Engineer: A phenylalanine sits on a target helix, amid glutamates and an aspartate. This is the site on a response regulatory domain-containing protein, and the binder is a nanobody, numbered sequentially.

Target: MSPTLPGNTGLPCRLILVVEDEPTIREFLCEILEDEGFATQGVPTADEALVFIDRHPEQVRLLLTDITMPGTLNGAGLANRVRERWPAMPVLVMSGYETPQSSGIRYPVSFIRKPWTIGQILDSVGDALKPEGGRLQ

Starting nanobody: EVQLVESGGGLVQAGGSLGLSCSASGLTSDIYLMGWYRQAPGKQREFVARITRKGRIRYADTVKGRFTISRDNAKNTVYLQMNSLKPEDTAVYYCSSFDDYAEEYWGQGTLVTVSS

The predicted pose of the binder on its target:
Amino acid sequence: MSPTLPGNTGLPCRLILVVEDEPTIREFLCEILEDEGFATQGVPTADEALVFIDRHPEQVRLLLTDITMPGTLNGAGLANRVRERWPAMPVLVMSGYETPQSSGIRYPVSFIRKPWTIGQILDSVGDALKPEGGRLQ
Amino acid sequence: EVQLVESGGGLVQAGGSLGLSCSASGLTSDIYLMGWYRQAPGKQREFVARITRKGRIRYADTVKGRFTISRDNAKNTVYLQMNSLKPEDTAVYYCSSFDDYAEEYWGQGTLVTVSS
Repeated sequence: MSPTLPGNTGLPCRLILVVEDEPTIREFLCEILEDEGFATQGVPTADEALVFIDRHPEQVRLLLTDITMPGTLNGAGLANRVRERWPAMPVLVMSGYETPQSSGIRYPVSFIRKPWTIGQILDSVGDALKPEGGRLQ
Repeated sequence: EVQLVESGGGLVQAGGSLGLSCSASGLTSDIYLMGWYRQAPGKQREFVARITRKGRIRYADTVKGRFTISRDNAKNTVYLQMNSLKPEDTAVYYCSSFDDYAEEYWGQGTLVTVSS
């Protein structure tokens, strides 16, 4: 098994970028993820998420985003742009829509329907990050 | 029905201390996160402190070093020890929680008045 932490390049610990416009839910998501040992960064809009990723693409191990958010770009648009520009970045979308296609997403992403539980979030994040602990080819 | 009940509010002079508690009852699932918010007259409700089931704590910058949050998981109770109180700490203090199903609950609030 390979080490799970990148310490040999001087890069900071990779984080989950959490995109959610409601501050209480955003903080709650960060808290449950951090309790499980993930580093997180929360932002309230898709536009701010793009700015962050553009500046720090190597630092983001997973994009976790809500679909419906105010701004010029919603979460579906964010997911599409991220998959186009950073195709190796896993994307997990929280949505009230039944499927990624019905939300306007054109690329494969991980998908959680609302309402969700803590267990569903943690399971989905773990699945989206596979296989971070090892490489078998 | 889930109910959060705050207690411990009252009148205290500036520089004094006050302890708040909040007990949850009627639970159908475990509570993951418990916390405190406050609302001063004419202002928006603001975050004060929160604590997870595993004991991870956050404070608002305005209360760091003066307030201490803790919880007793067996009693489903959260506490807020408020020291070095200032008149701007005057507010109704609300208990809040999230359960494992991400359902949010609020208490009725308890008034804290800090006189100069």

Analyst: That is the target's Phe28, near its acidic Glu27, Glu31, Glu34 and Asp35. Every structure and outcome here is computed, and none is measured.

Engineer: Do Y32F in CDR1 and F98W in CDR3 together strengthen the binder's hold?

Analyst: Yes, predicted binding strengthens, and this variant becomes the template. Binder Phe32 gives up the tyrosine's hydrogen bonds to target Glu31 and Asp35, but lies against both, as well as Phe28, Ile32 and Ile118. Binder Trp98 meets target Thr24 and Phe28, missing Ile25 in this model. Neither replacement can take sole credit.

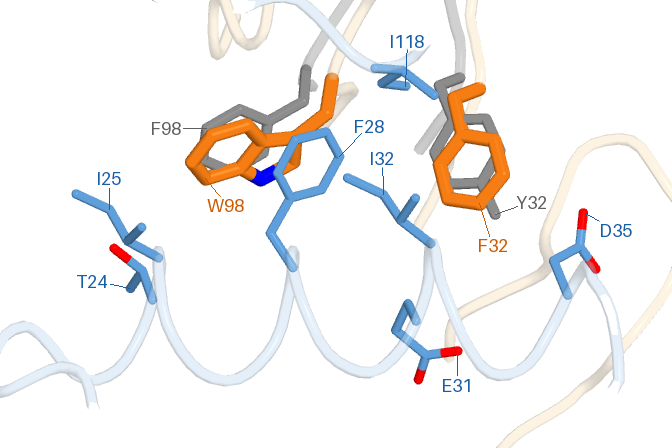
Y32F and F98W near target Thr24, Phe28 and Ile32, with old side chains gray, new ones orange and target residues blue. Here and below, any dashes link polar atoms that lie close in one sampled model; the text goes by what most predictions agree on, which may be fewer bonds.

Engineer: What does F32V do to affinity?

Analyst: It lowers the predicted affinity. Binder Val32 reaches only target Phe28, losing Glu31, Ile32, Asp35 and Ile118. Valine is hydrophobic but apparently too small to span this patch.

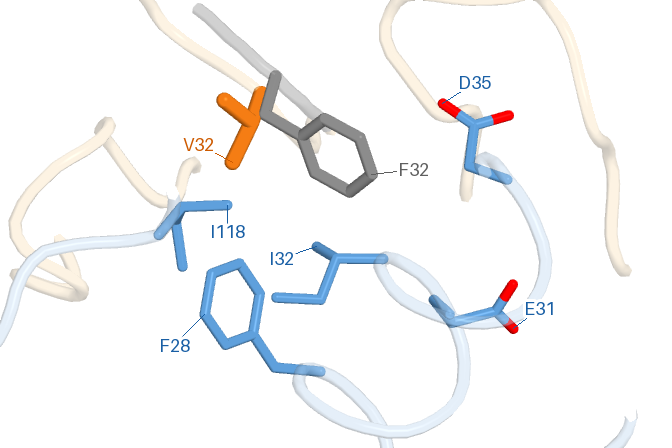
F32V with target Phe28, Glu31, Ile32, Asp35 and Ile118.

Engineer: How would binding shift with K54R and R56K in CDR2?

Analyst: It is expected to weaken. Binder Arg54 keeps the salt bridge to target Glu36 and adds a hydrogen bond to Asp35's backbone. Binder Lys56 only rests against target Glu34, where arginine forms salt bridges with Glu31, Glu34 and Asp35. That loss is a plausible cause, though the pair confounds it.

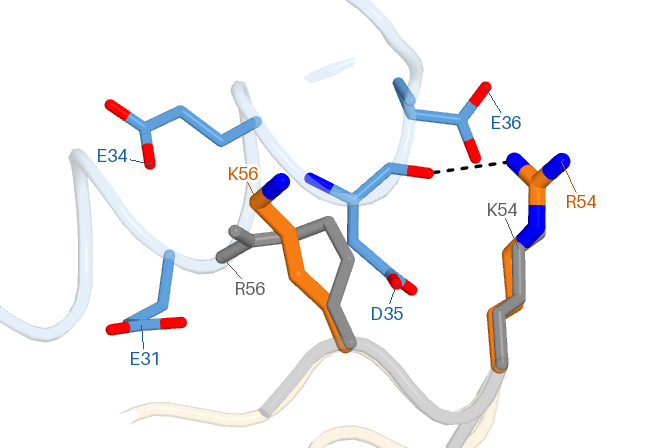
K54R and R56K with target Glu31, Glu34, Asp35 and Glu36.

Engineer: If D100W were made in CDR3, would binding suffer?

Analyst: Yes, the prediction is weaker binding. Binder Trp100 preserves the backbone-to-backbone hydrogen bond with target Ile118 and adds packing against it, so the contacts leave the decline unexplained.

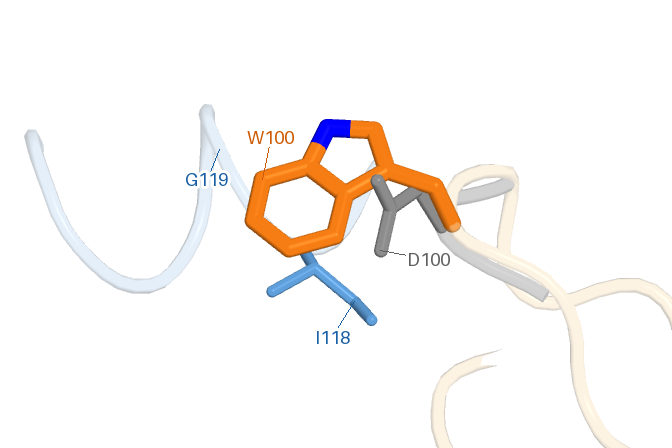
D100W beside target Ile118 and Gly119.

Engineer: Does the R50Y variant, in CDR2, retain, exceed or fall short of the template's binding?

Analyst: It falls short in the model. Binder Arg50 forms salt bridges with target Glu27 and Glu31. Tyrosine hydrogen-bonds to Glu31 but carries no charge, which probably costs more than binder Trp98's new contact with Glu27 returns.

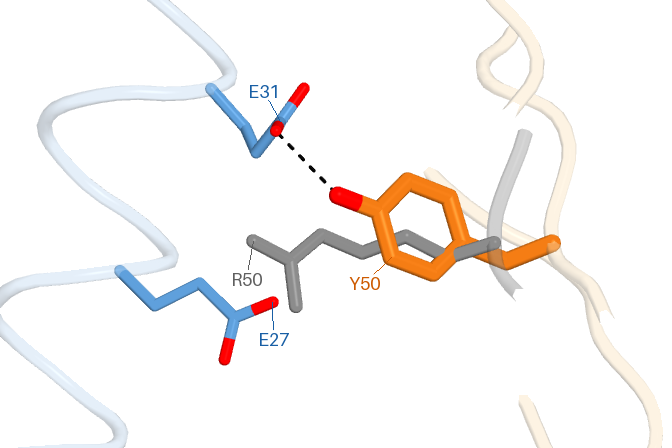
R50Y facing target Glu27 and Glu31.

Engineer: Does K54H tighten the hold?

Analyst: No, predicted binding stays roughly where it is, and the template stands. Binder His54 trades the salt bridge with target Glu36 for a hydrogen bond to Asp35, suggesting that this bridge is replaceable.

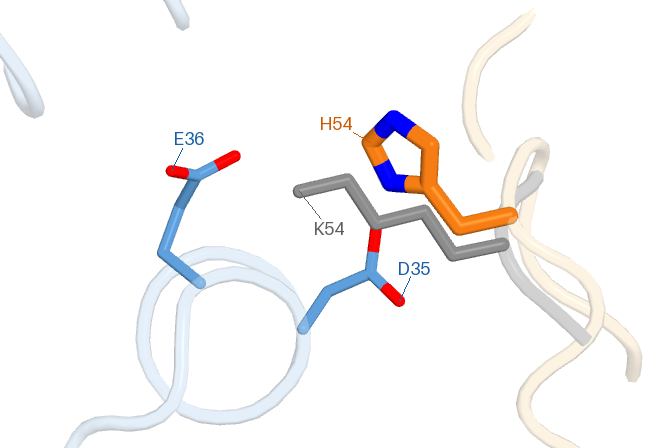
K54H beside target Asp35 and Glu36.

Engineer: What do F32D and the CDR2 replacement R58T do to affinity?

Analyst: They lower the computed affinity sharply, leaving no reliable model of the complex. In the template, binder Phe32 covers target Phe28, Ile32 and Ile118, while binder Arg58 only grazes target Glu31. That makes the aspartate the likelier culprit, but this variant cannot separate the two.

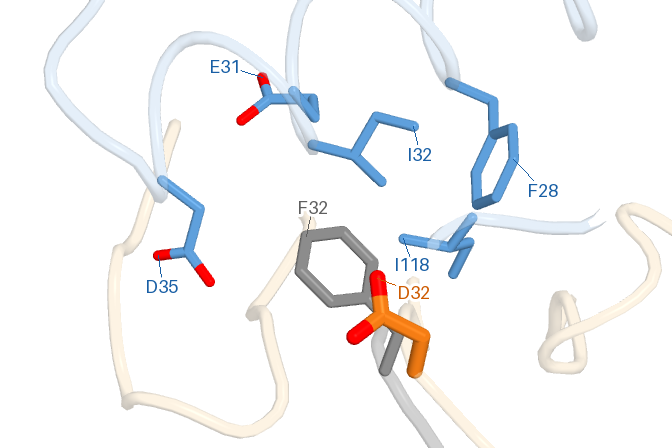
F32D with target Phe28, Glu31, Ile32, Asp35 and Ile118.

Engineer: How would binding shift with K54Y?

Analyst: It is predicted to weaken greatly, and the binder cannot be placed with any certainty. Binder Lys54's contacts with target Asp35 and Glu36 go, but histidine also lacks the Glu36 bridge and is tolerated. Tyrosine's larger ring may fit poorly here.

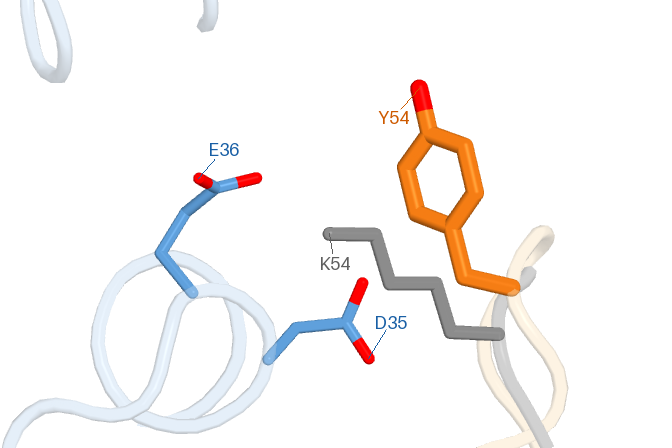
K54Y near target Asp35 and Glu36.

Engineer: Would Y101D in CDR3 hurt binding?

Analyst: No, predicted binding improves, and this becomes the template. Binder Tyr101 rests on target Thr117, whereas aspartate only brushes Trp116 and Thr117. Binder Leu33 also gains contact with target Glu31. These small shifts do not clearly explain the gain, but the ring seems unnecessary.

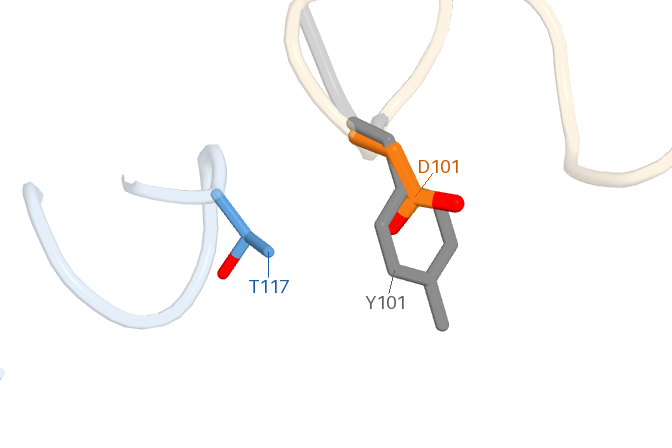
Y101D beside target Thr117.

Engineer: Does the D100I variant retain, exceed or fall short of that template?

Analyst: It falls far short in predicted binding. Binder Ile100 keeps the backbone hydrogen bond to target Ile118 and packs against it, while binder Asp101 settles onto target Thr117. As with tryptophan, extra contact accompanies a loss. Perhaps aspartate supports the loop's shape, though the contacts cannot show that.

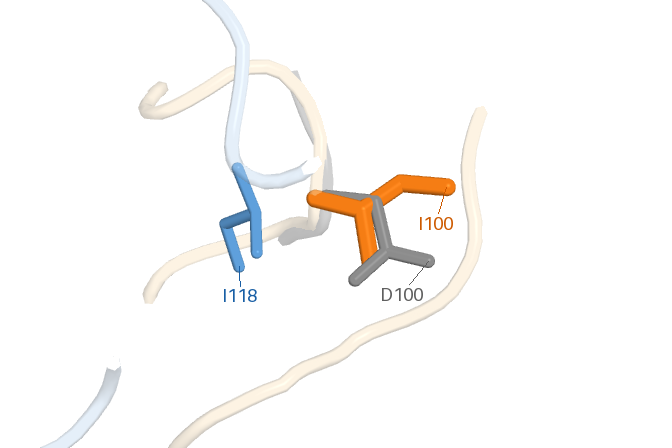
D100I beside target Ile118.

Engineer: Does T52K in CDR2 strengthen the hold?

Analyst: No, modelled binding gets weaker. Binder Thr52 hydrogen-bonds to target Asp35, while lysine forms salt bridges with Glu31 and Asp35 and bonds to Glu31's backbone. Around it, binder Arg56 and Leu33 lose Glu31, Lys54 switches from target Glu36 to Asp35, and Glu104 bonds to target Thr24. Lysine may largely be taking over partners its neighbours already serve.

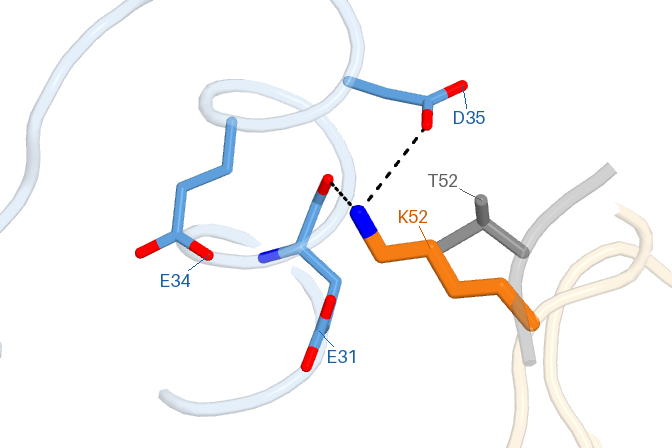
T52K among target Glu31, Glu34 and Asp35.

Engineer: What does W98V do to affinity?

Analyst: It lowers the predicted affinity greatly. Binder Trp98 covers target Thr24, Ile25 and Phe28 in this template, but valine reaches only Phe28. Binder Leu33 also loses target Glu31, and Arg56 loses its bridges to Glu31 and Asp35. The large ring probably helps seat the whole binder.

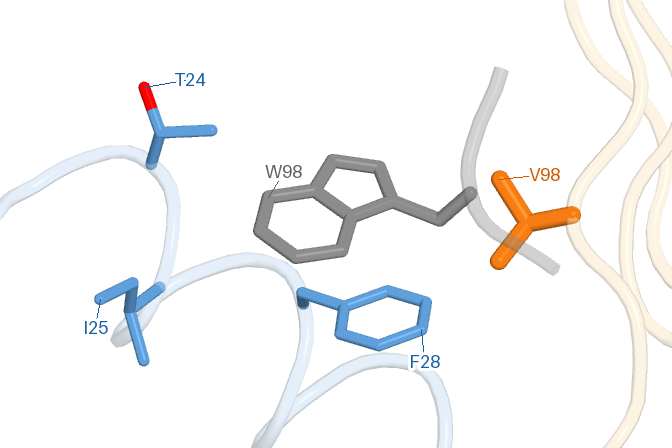
W98V with target Thr24, Ile25 and Phe28.

Engineer: How would binding shift with T52R?

Analyst: It is expected to strengthen, making this the template. In place of threonine's hydrogen bond to target Asp35, binder Arg52 forms salt bridges with Glu31, Glu34 and Asp35. Binder Lys54 and Glu104 shift as they do with lysine, and Arg56 again loses Glu31, but framework Tyr37 now hydrogen-bonds to target Glu27. Since lysine has the same charge, arginine's advantage probably lies in its broad guanidinium group, which also reaches Glu34.

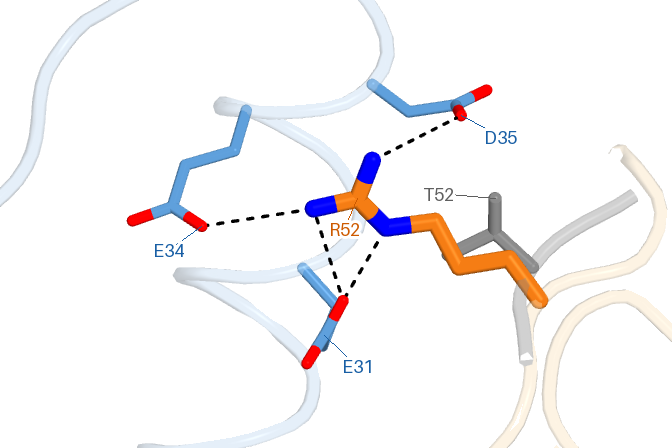
T52R among target Glu31, Glu34 and Asp35.

Engineer: If R50F were made, would binding suffer?

Analyst: Yes, according to the prediction. Binder Phe50 lies against target Glu27 but forfeits the salt bridges to both Glu27 and Glu31. As with tyrosine, a neutral ring seems a poor partner for two carboxylates.

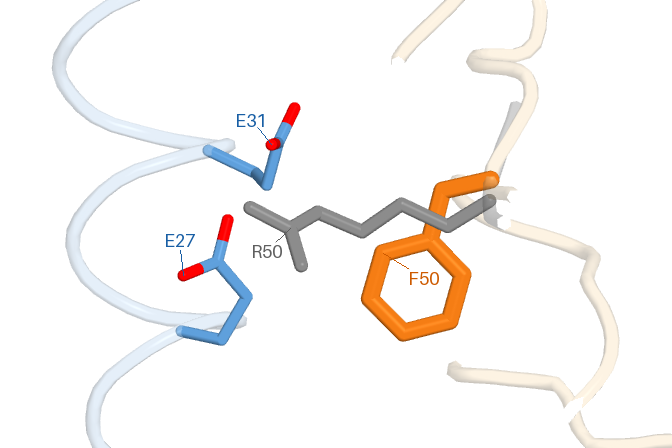
R50F facing target Glu27 and Glu31.

Engineer: Does R50H with D99W in CDR3 retain, exceed or fall short of the template's binding?

Analyst: It is predicted to fall far short. Binder His50 hydrogen-bonds to target Glu31 but makes neither salt bridge. Binder Arg58 picks up target Glu27, while Tyr37 loses it. Binder Trp99, like the aspartate it replaces, only skims target Phe28 and Ile118. Losing Arg50 fits the earlier variants, but either replacement could account for the size of the drop.

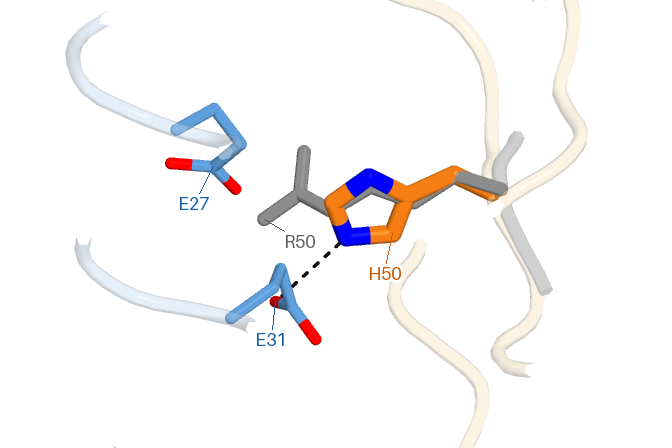
R50H facing target Glu27 and Glu31.

Engineer: Does F32D alone strengthen the hold?

Analyst: No, predicted binding gets far weaker, again with no dependable placement of the binder. Aspartate removes the ring that covers target Phe28, Ile32 and Ile118, and would likely put negative charge beside Glu31 and Asp35. It does this damage without R58T, whose own effect remains unknown.

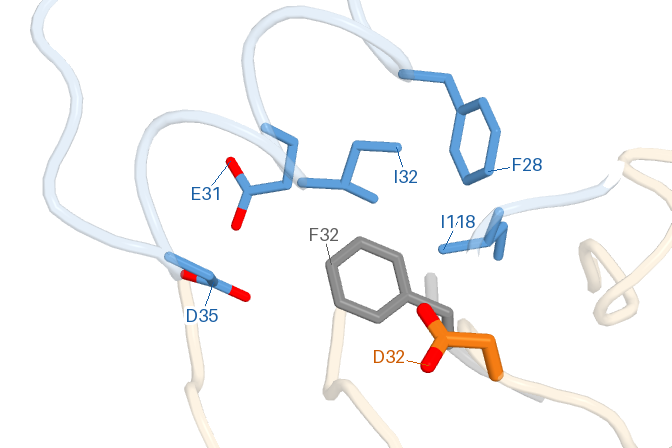
F32D with target Phe28, Glu31, Ile32, Asp35 and Ile118.

Engineer: Which design comes out best overall?

Analyst: The one carrying Y32F, T52R, F98W and Y101D. It is predicted to bind far better than the starting nanobody, with a confidently modelled interface.

Final nanobody: EVQLVESGGGLVQAGGSLGLSCSASGLTSDIFLMGWYRQAPGKQREFVARIRRKGRIRYADTVKGRFTISRDNAKNTVYLQMNSLKPEDTAVYYCSSWDDDAEEYWGQGTLVTVSS

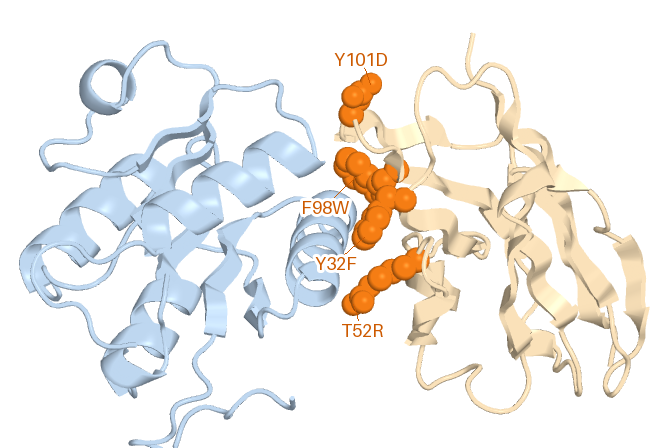
The final complex, with the target pale blue, the binder pale orange and side chains that differ from the start as orange spheres.

Engineer: What does this target want from a binder?

Analyst: The predictions favor large aromatic side chains around target Phe28: binder Phe32 extending toward Ile32 and Ile118, and binder Trp98 toward Thr24 and Ile25. For the acidic residues they favor arginine, with binder Arg50 engaging target Glu27 and Glu31, and binder Arg52 spanning Glu31, Glu34 and Asp35. Binder position 54 accepts lysine or histidine. Aspartate is preferred at binder 100, whose backbone pairs with target Ile118, and at 101.

On the binder, the predictions argue against valine at 32 or 98, aspartate at 32, neutral rings at 50, lysine at 52, tyrosine at 54 and bulky hydrophobic side chains at 100, even where these add contact with the target.